# Designing a minibinder against a Coprobacillaceae HAD-IIB hydrolase

A site that mixes oily side chains with polar backbone poses a double problem: a binder must cover the hydrophobic surface while supplying partners for the hydrogen-bonding groups it hides from water. The site considered here, on a HAD-IIB family hydrolase from Coprobacillaceae, combines phenylalanine-rich strands with helices and loops bearing charged residues. All structures below are predicted, and the verdicts on binding are computed from those models rather than measured.

The target sequence, possibly one domain of the protein, is: MKAFASDLDGTLVFDRKVKDKDKEAIHMFQKKNMFGVYTGRPICSLFDIEDISFDFYIVSSGALLLDRNKKMIEEHIIDKNLAKDIFNYYINKATIIVQTDDLHHFYATGYYNNPLLTLIDSFEDIGDLKVYSISLVFDTNKEAASYVLDVNERYPLLSGYQNNNSIDIVVKGVSKGTGVKAMKKHLNADEMLGIGDSYNDLPLFKASDYSFTFHSSATQNVI

The starting 63-residue minibinder is: MSALALLRAPRRRYGPIGRRIAREHARGRRHIELDDSDVSQAGVLYYFLIQSDPRAYRALVRS

In the starting model, the binder's strand, His31 to Leu34, pairs with the target's Ser211 to His215. The binder's second helix lies against target residues including Phe4, Asp22 and Phe29, while its first helix reaches the target's Tyr210 and Phe212. Substitutions refer to the binder, and each variant is compared with the parent sequence, the best design up to that point.

## 1. L34P

L34P is predicted to be strongly deleterious. The binder's Leu34 rests against the target's Phe212 and Phe214 and forms backbone hydrogen bonds with Thr213 and His215. The variant cannot be placed reliably on the target. Proline has no amide hydrogen to donate and constrains the backbone, so it probably disrupts the strand pairing.

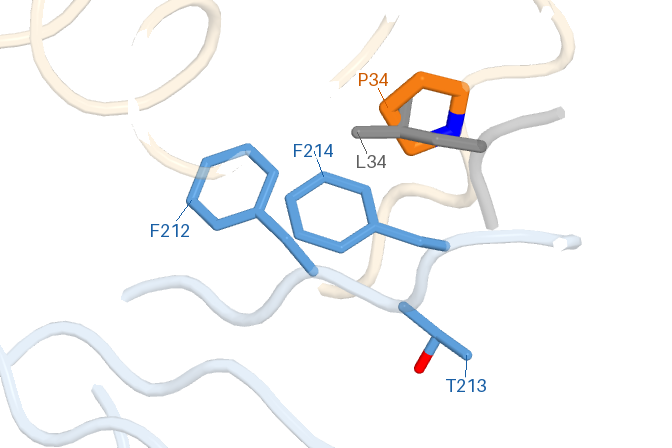
L34P is shown with the target's Phe212, Thr213 and Phe214; in the close-ups, old side chains are gray, new ones orange and target residues blue. Throughout, dashed lines are the polar contacts of just the one model drawn; some don't hold up in repeat predictions, and the text doesn't count them.

## 2. I21Y

With I21Y, predicted binding is much weaker. Ile21, in the binder's first helix, touches the target's Phe212, whereas the tyrosine variant yields no dependable complex. A long, rigid ring may not fit the space that a compact aliphatic side chain fills.

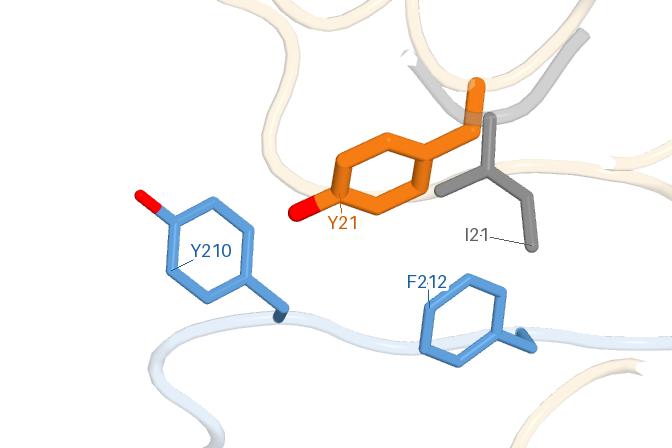
I21Y is shown beside the target's Tyr210 and Phe212.

## 3. R30K/H31S/E33L/D38E

The combination R30K/H31S/E33L/D38E is predicted to be deleterious. In the parent sequence, Arg30 hydrogen-bonds to the backbone of the target's Ser208 and Asp209. The binder's His31 contacts target residues Phe205 and Ser211 to Thr213, its Glu33 bonds to His215, and its Asp38 backbone bonds to Lys21. The variant's placement is uncertain. Losing the histidine ring and the glutamate's polar group could matter, but the effects cannot be separated.

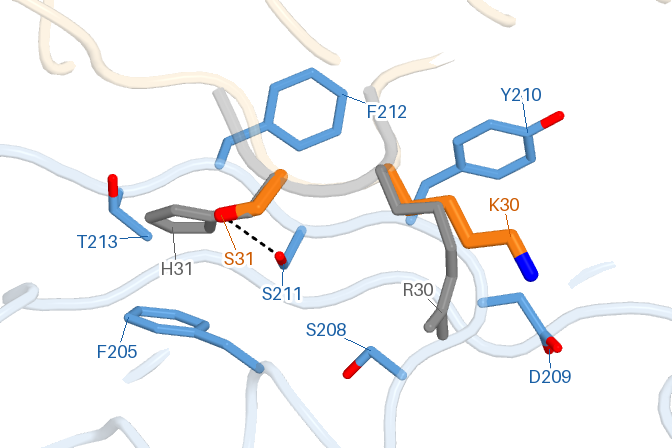
R30K and H31S are shown with the target's Phe205 and Ser208 through Thr213.

## 4. H31L/F48P

Predicted binding is far weaker for H31L/F48P, and no trustworthy arrangement emerges. Leucine cannot reproduce the side-chain hydrogen bonding of the binder's His31 with the target's Ser211. Proline removes the ring that meets the target's Leu193 and Phe212, and probably distorts the binder's second helix. Either substitution could account for the result.

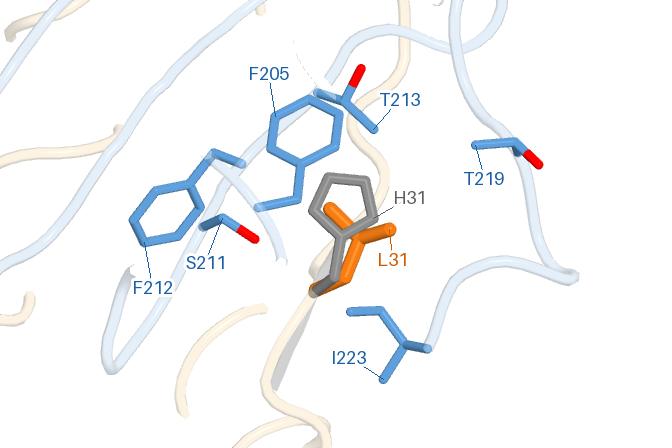
H31L is shown among target residues including Phe205, Ser211, Phe212 and Thr213.

## 5. D36L

D36L is predicted to be deleterious. Asp36, in the loop after the binder's strand, lies against the target's His215; with leucine, the model settles on no reliable position. Aspartate may suit this loop's shape or its exposure to water, although its original contact does little to explain the loss. The starting design remains the parent sequence.

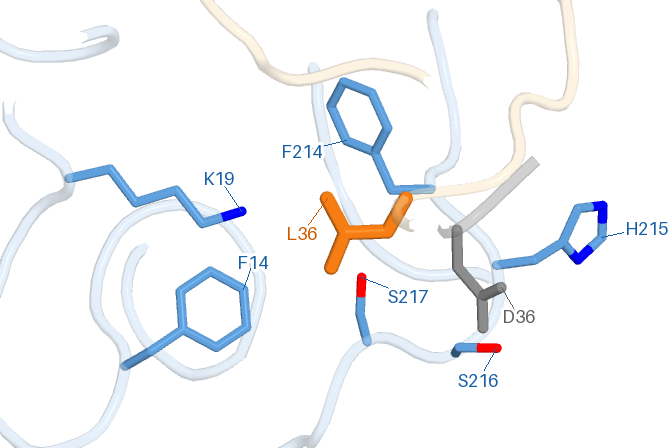
D36L is shown near target residues including Phe14, Lys19, Phe214 and His215.

## 6. L6F/S40H/S52D/R55E

L6F/S40H/S52D/R55E is predicted to be beneficial and becomes the parent sequence. In the binder's loop, Ser40 touches the target's Lys21 and hydrogen-bonds to Asp22, while its replacement, His40, leans against Phe214. The binder's Phe6 and Asp52 graze the target's Glu24 and Lys2, respectively, from positions that previously had no persistent contact. Position 55 has none with either residue. Added ring contact at Phe214 is a plausible contribution, but this variant does not isolate it.

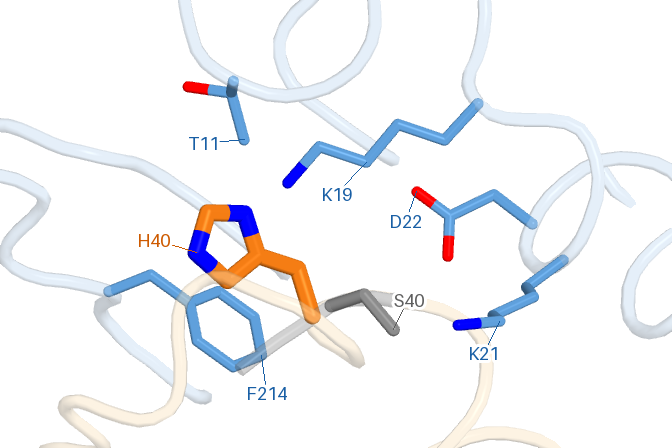
S40H is shown with the target's Thr11, Lys19, Lys21, Asp22 and Phe214.

## 7. I21F/Y46F

For I21F/Y46F, predicted binding is much weaker, and the complex is no longer modelled with confidence. The binder's Ile21 adjoins the target's Phe212, and its Tyr46, in the second helix, lies over Ala25 and Met28. Y46F removes only a hydroxyl, whereas I21F introduces a ring where tyrosine also fares poorly. Crowding at position 21 is therefore a reasonable inference, though a role for the hydroxyl is not excluded.

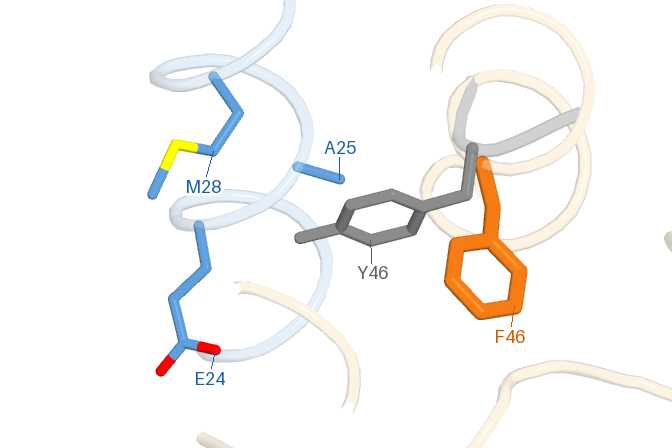
Y46F is shown beside the target's Glu24, Ala25 and Met28.

## 8. L7I

L7I is predicted to be deleterious. Neither residue at this position in the binder's first helix touches the target consistently, yet the binder's distant Gln41 loses contact with the target's Ile195. Beta-branched isoleucine favors helices less than leucine does, so the effect may be indirect; local contacts do not explain it.

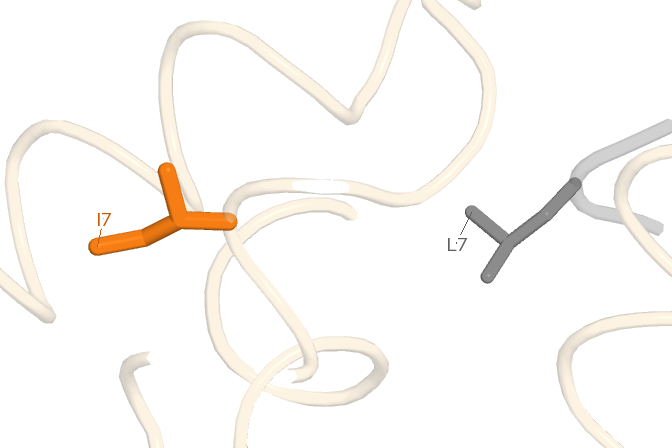
L7I is shown with the old binder laid onto the new pose and no target residue close enough to draw.

## 9. F6L/S37T

Predicted binding is weaker with F6L/S37T. The binder's restored Leu6 contacts the target's Met28, in place of phenylalanine's light touch on Glu24. In the binder's loop, Thr37 lacks the backbone hydrogen bond that Ser37 makes to the target's Lys19, and the binder's Phe48 also loses contact with Lys2. These losses may outweigh the new contact, but neither substitution can be blamed alone.

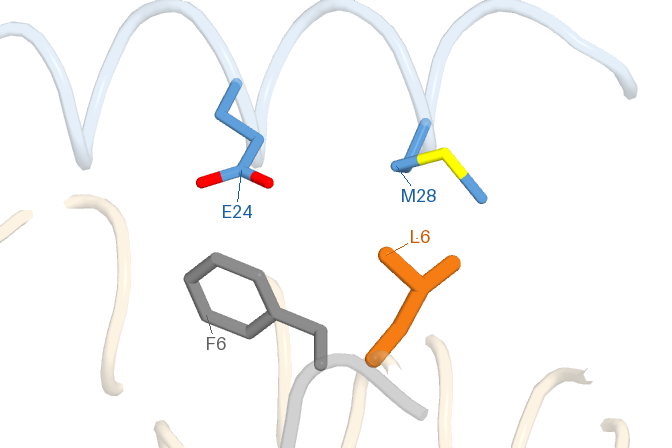
F6L is shown with the target's Glu24 and Met28.

## 10. I32T/L34I

I32T/L34I is predicted to be strongly deleterious. In the binder's strand, Thr32 preserves the backbone bonds to the target's Ser211 and Thr213 and still meets Phe212, though with a smaller, more polar side chain. Ile34 keeps the target's Phe214 and Thr213 as partners but loses the backbone bond to His215, against which the binder's Glu33 also ceases to pack. The strand appears to loosen at this end, and poorer hydrophobic cover may add to the cost.

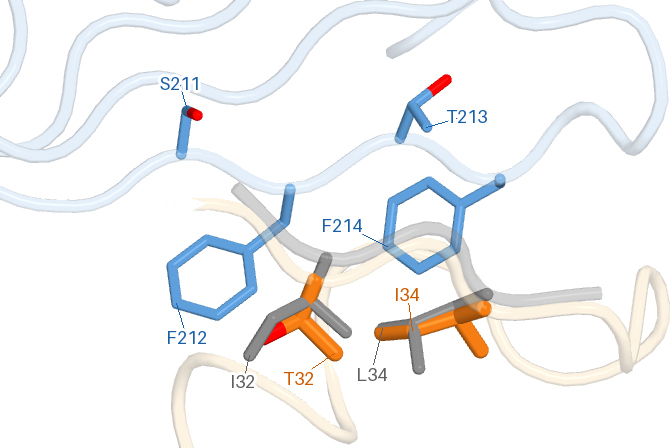
L34I and I32T are shown against the target's Ser211 through Phe214.

## 11. H25V/E33L/L34N/D35K

With H25V/E33L/L34N/D35K, predicted binding is far weaker. In the parent sequence, His25 rests on the target's Tyr210, Glu33 hydrogen-bonds to the target's His215, and Asp35 brushes that same histidine. The variant has no well-defined binding mode. Replacing Leu34 with polar asparagine plausibly suits the target's Phe214 poorly, but the accompanying substitutions prevent a firm attribution.

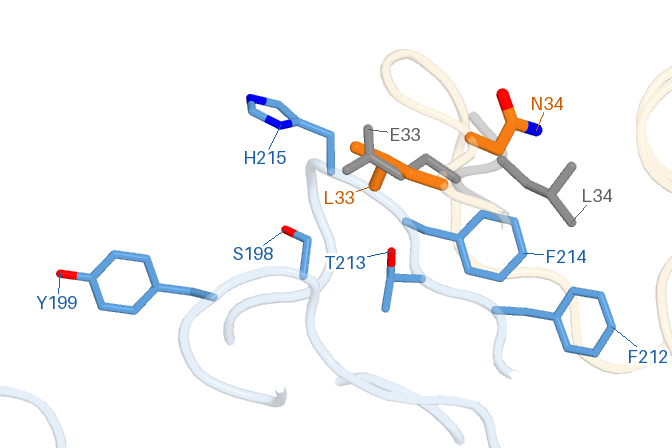
L34N and E33L are shown near target residues including Phe212 through His215.

## 12. P10N

P10N is predicted to be beneficial and is carried forward. Pro10, in the binder's first helix, has no lasting target contact, and Asn10 only skims the target's Lys21. Elsewhere, the backbone of the binder's Met1 gains a hydrogen bond to the target's Lys31, and the binder's Asp52 gains one to Asn33. Removing proline may let the helix settle differently, an indirect benefit that seems likelier than any gain from the slight local contact.

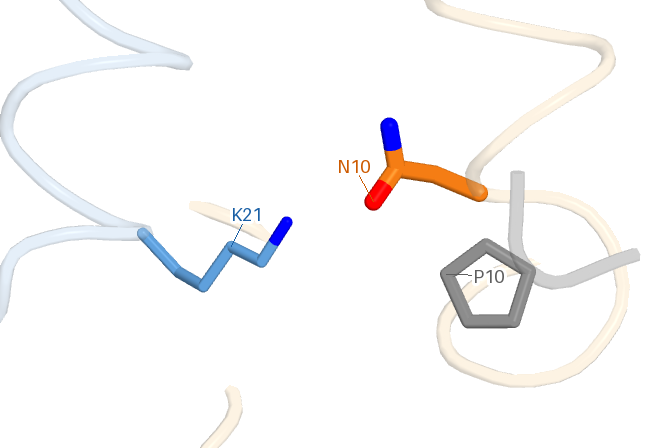
P10N is shown near the target's Lys21, with the old binder laid onto the new pose.

## 13. I32V/L34V/A42L/F48N

I32V/L34V/A42L/F48N is predicted to be strongly deleterious, leaving no credible placement. The valines shorten the binder side chains that cover the target's Phe212 and Phe214. Leucine adds bulk where the binder's Ala42 sits against the target's Lys21 and Asp22. Asparagine replaces a ring that contacts the target's Lys2, Phe29, Leu193 and Phe212. Lost hydrophobic surface and crowding are both possible causes.

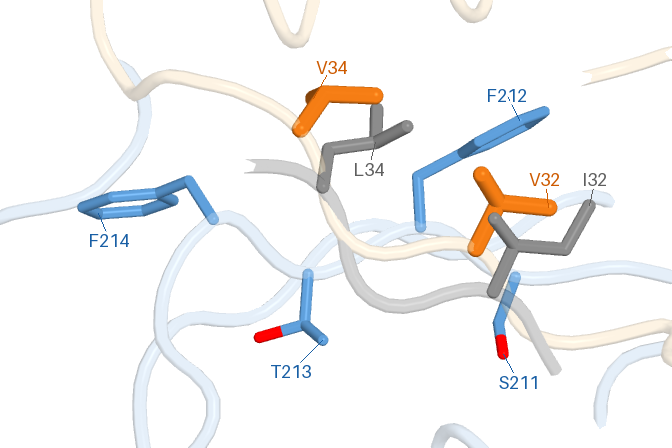
I32V and L34V are shown opposite the target's Ser211 through Phe214.

## 14. R29S/L34I/D35N/V44A

Predicted binding is much weaker for R29S/L34I/D35N/V44A. The binder's positions 29 and 35 retain marginal contacts with the target's Tyr210 and His215, respectively, and its Ala44 still reaches Phe4 and Phe212, with less bulk than valine. Ile34 touches the target's Phe212 and Phe214 but again lacks the backbone bond to His215, suggesting that beta branching suits this position poorly. The binder's His31 also loses its bond to the target's Ser211 backbone. New interactions from the binder's His25, Arg30 and Phe48 with the target's Tyr210 and Ser211 apparently do not compensate.

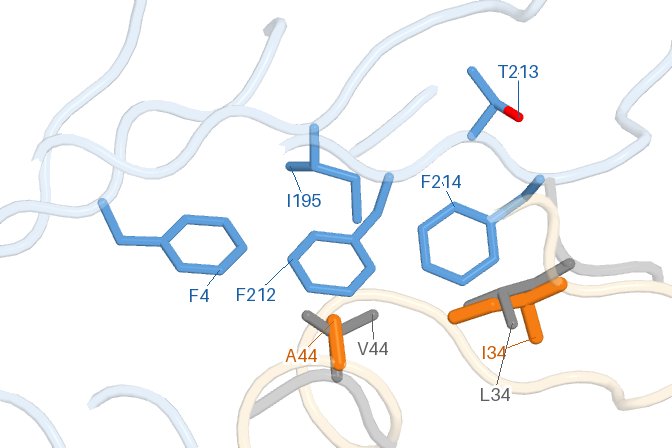
L34I and V44A are shown with the target's Phe4, Ile195 and Phe212 through Phe214.

## 15. A3E/F48I

A3E/F48I is predicted to be beneficial and is retained. Where the binder's Ala3 just reaches the target's Met28, Glu3 forms a salt bridge with Lys32. The binder's Ile48 keeps contact with the target's Leu193 and gains Phe4, while giving up Lys2, Phe29 and Phe212. The binder's Met1 now lies against the target's Met28, although its Asp52 loses a salt bridge to Lys2 and the bond to Asn33. The new charge pair, the altered hydrophobic fit, or both could explain the improvement.

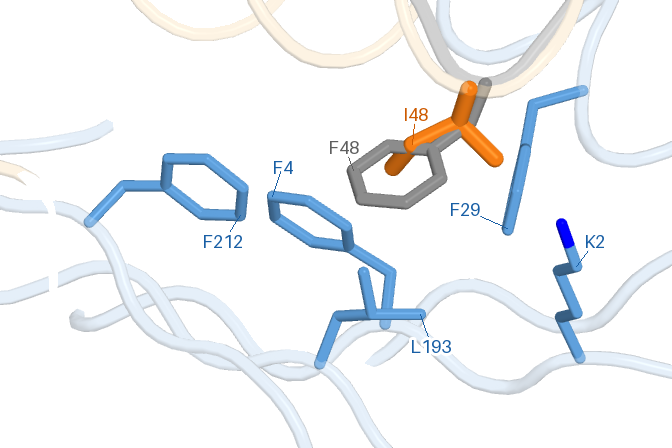
F48I is shown among the target's Lys2, Phe4, Phe29, Leu193 and Phe212.

## The resulting design

The best design carries A3E/L6F/P10N/S40H/F48I/S52D/R55E. Its interface is modelled with confidence, and its predicted binding is far stronger than that of the starting design.

Its sequence is: MSELAFLRANRRRYGPIGRRIAREHARGRRHIELDDSDVHQAGVLYYILIQDDPEAYRALVRS

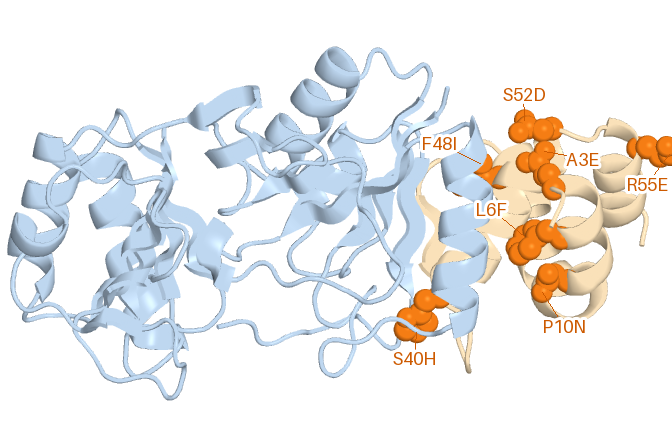
The final complex shows the target in pale blue, the binder in pale orange and side chains that differ from the start as orange spheres.

## What the target asks of a binder

The predictions favor an intact binder strand paired with the target's Ser211 to His215. His31 supplies both a ring and hydrogen bonding, while Ile32 and Leu34 cover the target's Phe212 and Phe214. Every variant that replaces Leu34 has much weaker predicted binding, though only proline is tested alone. Beside the strand, the models prefer isoleucine to an aromatic residue at binder position 21, and aspartate to leucine at 36.

In the binder's second helix, Val44, Leu45, Ile48 and Leu49 provide aliphatic cover for the surface formed by the target's Phe4, Met28, Phe29, Leu193 and neighboring residues. The binder's Gln41 hydrogen-bonds to the target's Ser6 and Asp22, with small Ala42 alongside. Leu45, Leu49 and Gln41 are never varied, so their importance rests on modelled contacts alone.

At the margins, the favored design places His40 against the target's Phe14 and Phe214, Phe6 over the target's Glu24, Ala25 and Met28, and Glu3 opposite Lys32, although each arrives with other substitutions. The binder's first helix also matters where it makes little contact, with leucine preferred to isoleucine at 7 and asparagine to proline at 10. Overall, the predictions argue against proline in the strand or helices, rings at position 21, and smaller or more polar replacements for the binder residues that cover the target's phenylalanines along the paired strand.